Refining a minibinder against a NifU family protein

The surface this binder covers is a helical patch on a NifU family protein from Caulobacteraceae, where hydrophobic side chains and a glycine lie among polar and charged residues. The binder, 69 residues long, meets it mostly with its third helix.

Target sequence: LSVIMDHFVSGAPLLRYENAADTHAPQEDDEITLEIKNLLDTRIRPAVAQDGGDILFDSFDHETGILRLRMRGACSGCPSSAATLKSGVEQMMRHYVPEVNAVEQVI

Starting binder: SERDELLKIAKEILRRFAENGGDEKEVEFFIKFLESAPSPGMLRILFEFFLEIFLDELKKKGEKKAKNN

Modelled complex:
Amino acid sequence: LSVIMDHFVSGAPLLRYENAADTHAPQEDDEITLEIKNLLDTRIRPAVAQDGGDILFDSFDHETGILRLRMRGACSGCPSSAATLKSGVEQMMRHYVPEVNAVEQVI
Amino acid sequence: SERDELLKIAKEILRRFAENGGDEKEVEFFIKFLESAPSPGMLRILFEFFLEIFLDELKKKGEKKAKNN
């Protein structure tokens, strides 16, 4: 049994274990998406985390300028808090990243 | 209350930006936005966002004024 587990683990998935696909998955991110993620990670997420929440990048639609974010934690369960935070994030994004026209919450 | 105390401080600071070259309409918009914050934590988050925006705006205006002088 242990021999089978060792073979199964080392033969297929773990042979590629240095291939950190989770850390390299978004290779198609363009410059605008990288700016969005940088602003999110350096300014927005730290401020939100102080209140017990989090905001995660979902997608950015280049044609419409709509940025989609997922809200987690203390801010996700109350509609008024989520709407307020979304609007504040929208102001930050539009100021620093002009390509963003609006922010939407993804369920 | 903590929220009310934070709001008073935030309004005073934001009004200073309007007095020092900030856009008065934008400042009043953000003040009303802060008044709607449901908790001290949310108010603090929004104030941090608006403060960064206004500081960046004032920096850009200062650079423009120095260039014109």
């Amino acid at each position: 049994l242990s021999v089978i587990m060792d073979h199964f683990v080392s033969g297929a998935p773990l042979l590629r274990y240095e291939n950190a696909a989770d850390t390299h998955a978004p290779q198609e991110d363009d410059e605008i998406t990288l700016e969005i993620k940088n602003l999110l990670d350096t300014r927005i997420r730290p401020a939100v985390a102080q209140d017990g929440g989090d905001i995660l990048f979902d997608s950015f639609d280049h044609e419409t300028g709509i940025l989609r974010l997922r809200m987690r934690g203390a801010c996700s369960g109350c509609p008024s808090s989520a709407a307020t935070l979304k609007s504040g994030v929208e102001q930050m994004m539009r100021h620093y990243v002009p390509e963003v026209n609006a922010v939407e919450q993804v369920i | 209350s903590e929220r009310d105390e934070l709001l008073k401080i935030a309004k005073e600071i934001l009004r200073r930006f309007a007095e020092n070259g900030g856009d008065e309409k934008e400042v009043e918009f953000f003040i009303k936005f802060l008044e709607s914050a449901p908790s001290p934590g949310m108010l603090r988050i929004l104030f941090e966002f608006f403060l960064e925006i206004f500081l960046d705006e004032l920096k850009k205006k200062g650079e423009k004024k120095a260039k014109n002088n």

All structures and outcomes here come from computed predictions of the interface, not from measured affinities. Each mutant carries replacements in the binder and is compared with the parent, the best design so far.

The first mutant combines E48Q and F49R. E48 only grazes target A47 and Q50, while F49 rests against target I44, G88, V89 and M92. Predicted binding is greatly reduced, and the mutant has no reliable docked position. The likeliest cause is arginine's charge entering a hydrophobic patch.

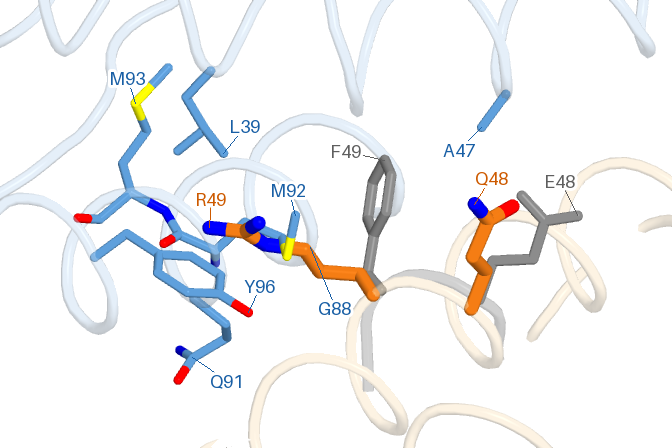
F49R and E48Q overlaid on the parent's pose near target A47, G88 and M92, with old side chains gray, new ones orange and target residues blue. Only one of the repeated predictions is pictured each time, with dashes for its possible hydrogen bonds; the discussion ignores those that don't recur across predictions.

Next come F33S and E52Q. F33 touches target S87; E52 forms a salt bridge with target R43 and a backbone hydrogen bond with target Y96. Predicted binding is essentially unchanged, so the parent stays. S33 makes no lasting contact, while Q52 hydrogen-bonds to R43 and keeps the backbone bond, suggesting that the salt bridge is dispensable.

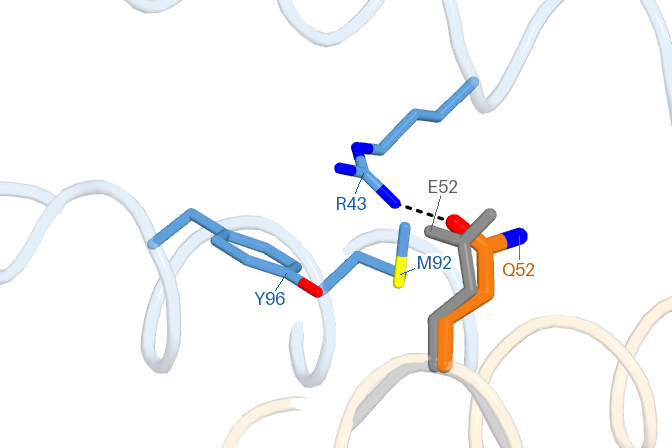
E52Q beside target R43, M92 and Y96.

F33L alone replaces the ring lying against target S87. This makes no real difference to predicted binding and is not kept. Leucine reaches target T84 as well as S87, but binder F50 loses target Q91, perhaps an even trade.

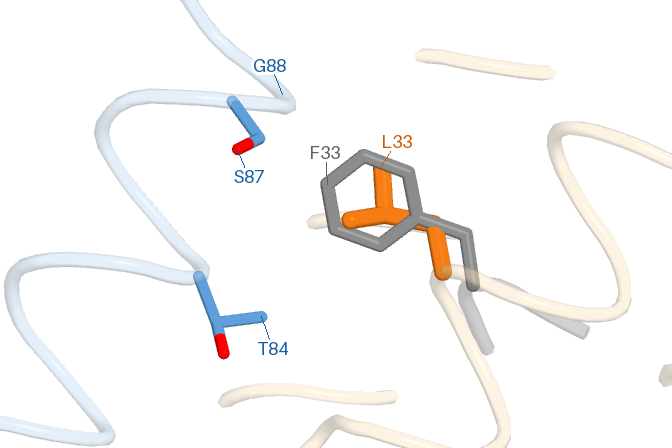
F33L with target T84, S87 and G88.

F49V and E52S change the ring on the hydrophobic patch and the partner of target R43. The pair is predicted to impair binding severely, leaving no trustworthy model of the complex. Valine is probably too short to cover the patch, though the serine may also contribute.

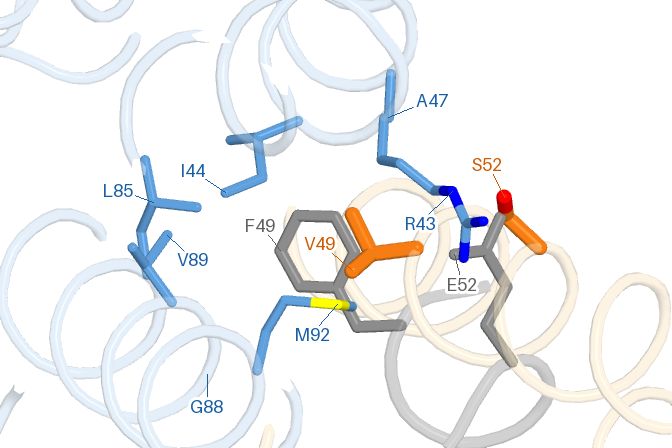
F49V and E52S with target R43, I44, V89 and M92.

Another mutant pairs I45W with E52I. I45 sits against target A47, V48 and D51, and E52 against target R43. Expected affinity falls sharply, and the binder's placement becomes uncertain. Tryptophan may be too bulky for the isoleucine's site, but its effect cannot be separated from that of E52I.

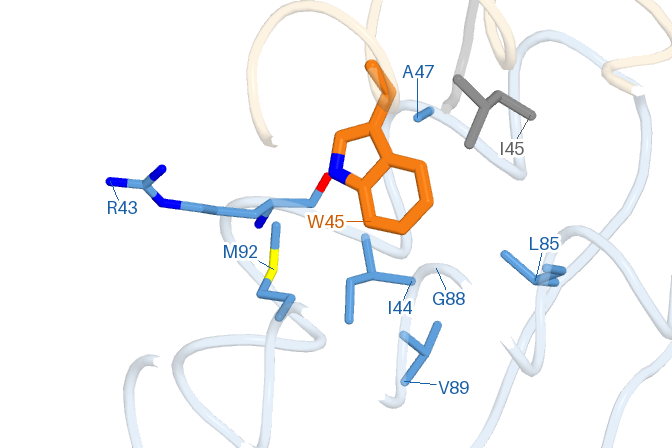
I45W with target I44, A47 and L85.

F30Y and E52A alter a second-helix ring touching target Q91 and, again, the salt bridge to target R43. Predicted binding is improved, and this mutant becomes the parent. Y30 still touches Q91; A52 still touches R43 and keeps the backbone bond to target Y96. Alanine may help by favoring a helix, but the contacts neither explain the gain nor assign it to one replacement.

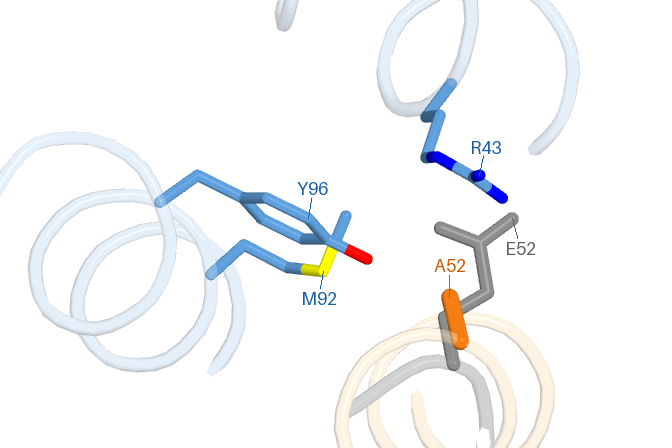
E52A near target R43, M92 and Y96.

I53L and E57D lie farther along the third helix, where I53 contacts target Q91, M92 and H95, and E57 leans on H95. Together they are expected to reduce affinity. L53 exchanges Q91 for target Y96, the shorter D57 hardly reaches H95, and binder Y30 also loses Q91. Looser packing around Q91 and H95 could account for the decline.

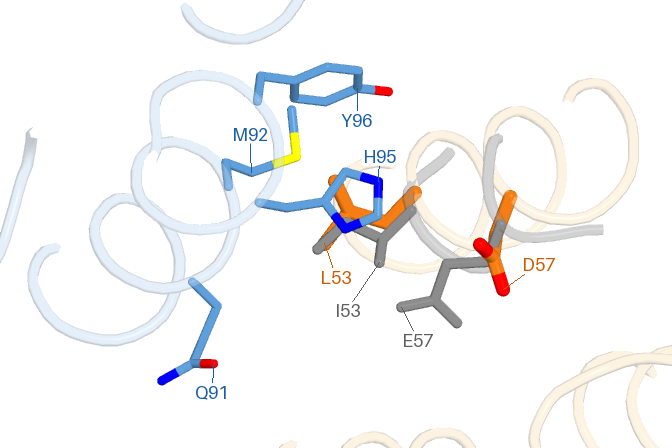
I53L and E57D with target Q91, M92, H95 and Y96.

A37L changes a loop residue with no regular target contact, and its companion I45Y changes the residue against target V48 and D51. Predicted binding drops steeply, with no dependable pose. As with tryptophan, a large ring at position 45 is the natural suspect.

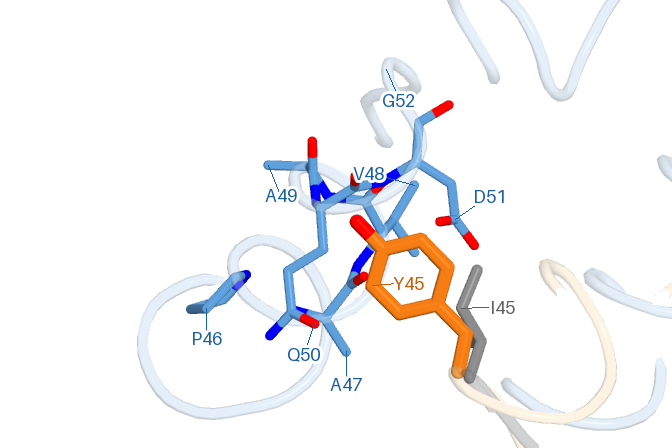
I45Y superimposed on the parent's pose, near target A47, V48 and D51.

I45Y is then paired with R44Y. Binder R44 just brushes target Q50 and D51, beside the site that I45 occupies. This combination is also predicted to impair binding greatly, and it cannot be placed with confidence. The shared tyrosine points to crowding at position 45, although it is never tested alone.

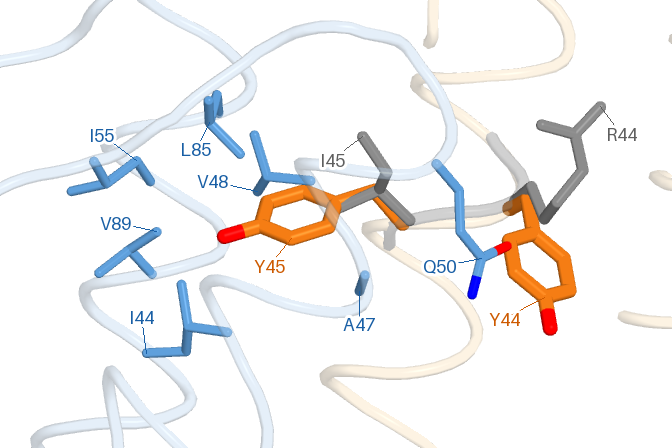
I45Y and R44Y overlaid on the parent's pose, near target A47, V48 and Q50.

F33I returns to the ring on target S87. It is expected to enhance affinity and is carried forward. I33 touches both S87 and target Q91, binder S36 gains hydrogen bonds to target T84, and binder P38 regains a contact with target S81, while A52 leaves target R43. Since serine and leucine brought no gain in the earlier parent, isoleucine's particular branched shape may let this region settle against the target.

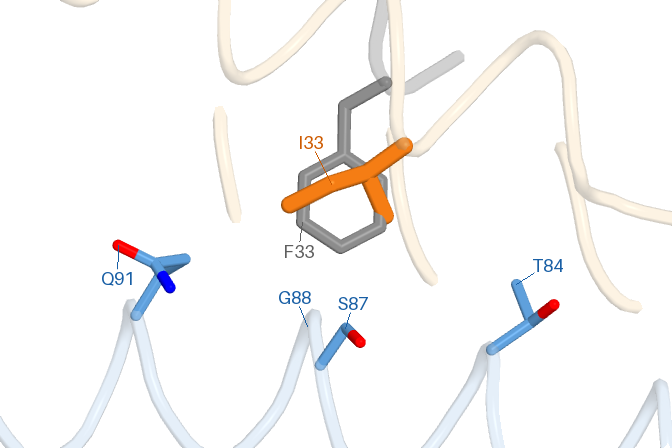
F33I among target T84, S87, G88 and Q91.

I53M puts a flexible chain where isoleucine meets target Q91, M92 and H95. Predicted binding is reduced. Like leucine, methionine trades Q91 for target Y96. Binder D56 gains polar links to target R43 and Y96 but loses its hydrogen bond to H95, and binder L46 loses target T84. The new links apparently do not make up for the original fit.

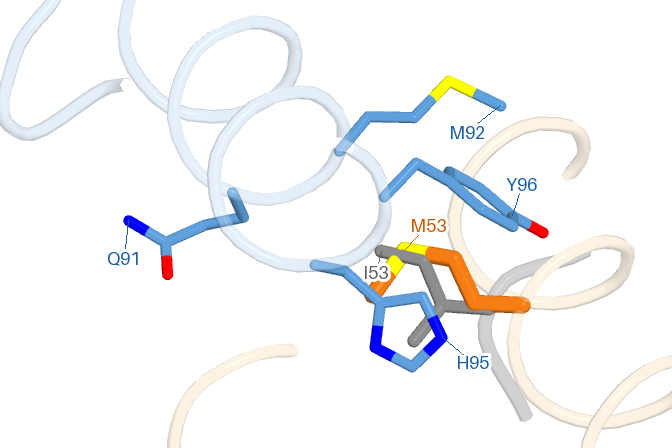
I53M with target Q91, M92, H95 and Y96.

F49L comes with E57M. In this parent F49 covers target I44, A47, G88, V89 and M92, and E57 touches target H95. The mutant is predicted to impair binding. M57 keeps H95, but L49 no longer reaches A47 or G88. Those small residues probably leave room that a broad ring fills better, though losing the glutamate could matter too.

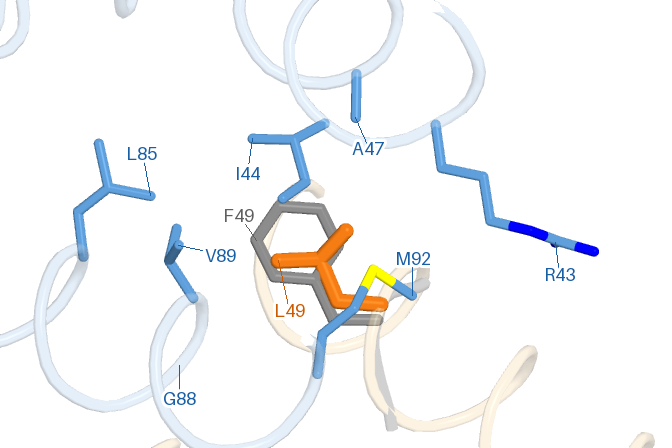
F49L facing target I44, A47, G88, V89 and M92.

E57P, on its own, replaces the glutamate beside target H95. Expected affinity goes down. P57 has no persistent target contact, and binder D56 loses its hydrogen bond to H95. Proline lacks the backbone hydrogen that a helix uses for bonding, so it may distort this turn.

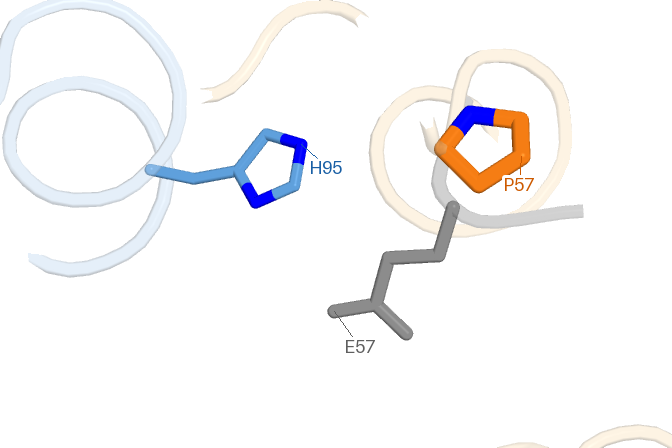
E57P and target H95.

E48K and F49L change a residue that skims target A47 and the neighboring ring on the hydrophobic patch. Predicted binding is greatly reduced. K48 contacts A47 and hydrogen-bonds to target Q50, but L49 again misses A47 and G88. Binder F50 and I53 both lose target Q91, and S36 loses a hydrogen bond to target T84. A new polar contact at the edge seems poor compensation for lost central packing.

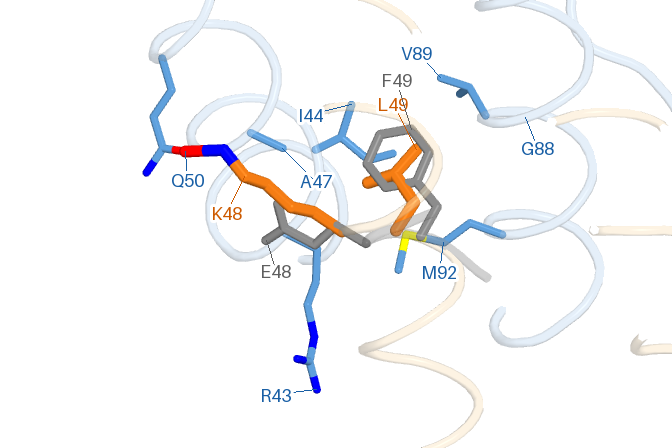
F49L and E48K with target I44, A47, Q50 and G88.

F49L with I53V shrinks two side chains that share target M92 and together span from target I44 to H95. A large loss of affinity is predicted. L49 retains only I44 and M92, while V53 touches only H95 and target Y96. Binder E26 gains a hydrogen bond to H95, but A52 loses its backbone bond to Y96. The two smaller residues probably leave the center underfilled.

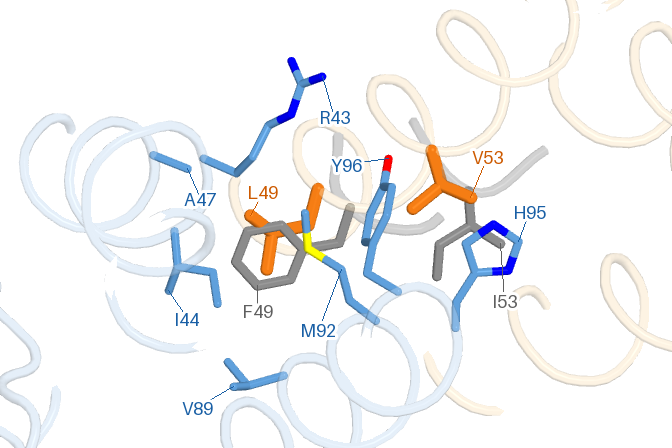
F49L and I53V with target I44, M92, H95 and Y96.

E26K reverses the charge of a second-helix residue that has no stable target contact in the parent. Predicted binding is about the same, and the parent is retained. Lysine does not engage the target either, which likely explains the indifference.

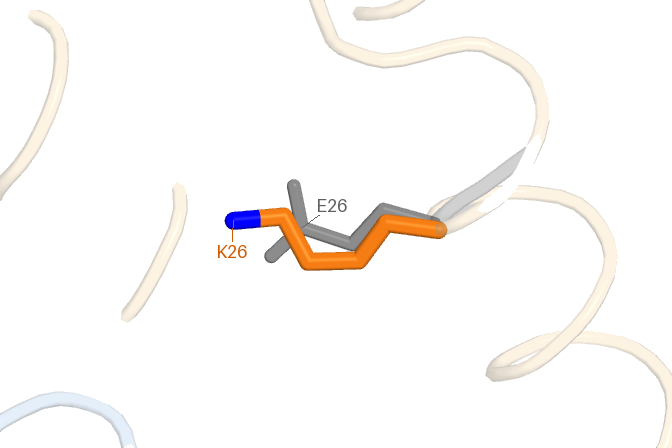
E26K, with no target residue near enough to draw.

S36K and M42L replace the serine hydrogen-bonded to target T84 and the methionine against target S81, T84 and L85. The pair is predicted to improve binding, and both are kept. L42 holds the same partners, K36 only grazes T84, and binder P38 and L46 lose their contacts with S81 and T84, respectively. The contacts do not explain the gain; leucine's lower flexibility or lysine's greater preference for helices might contribute.

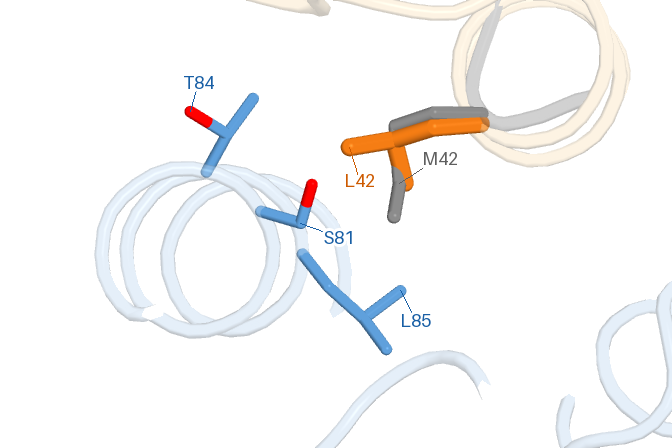
M42L against target S81, T84 and L85.

The best design overall carries F30Y, F33I, S36K, M42L and E52A, and its predicted binding is greatly improved over the start, with a confidently modelled interface.

Final binder: SERDELLKIAKEILRRFAENGGDEKEVEFYIKILEKAPSPGLLRILFEFFLAIFLDELKKKGEKKAKNN

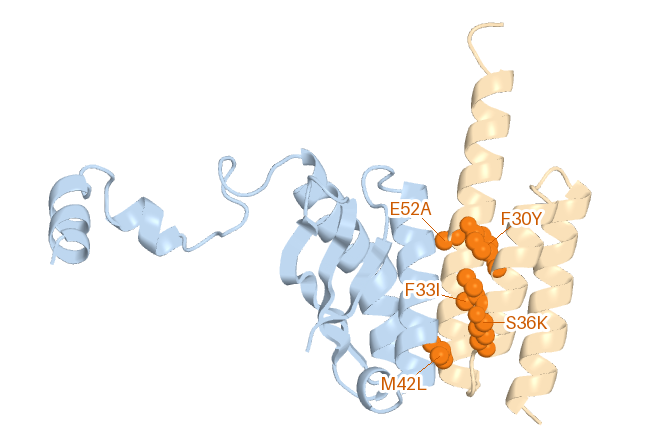
The final complex, with the target pale blue, the binder pale orange and side chains that differ from the start as orange spheres.

Against this target, the predictions favor a closely fitted hydrophobic stripe on the binder's third helix: isoleucine at 45 against target A47, V48 and D51, phenylalanine at 49 across target I44, A47, G88, V89 and M92, and isoleucine at 53 against target Q91, M92 and H95. Binder L42 covers target S81, T84 and L85 at one end, and binder D56 and E57 meet target H95 at the other. On the second helix, isoleucine at 33 is the only replacement shown to help by itself. Binder Y30 with A52, and K36 with L42, are favored as pairs, and position 52 needs no salt bridge.

The predictions disfavor proline at 57 and methionine at 53. They also disfavor designs with a charged or smaller residue at 49, a large aromatic at 45, or leucine or valine at 53, although that evidence comes from mutants with paired replacements.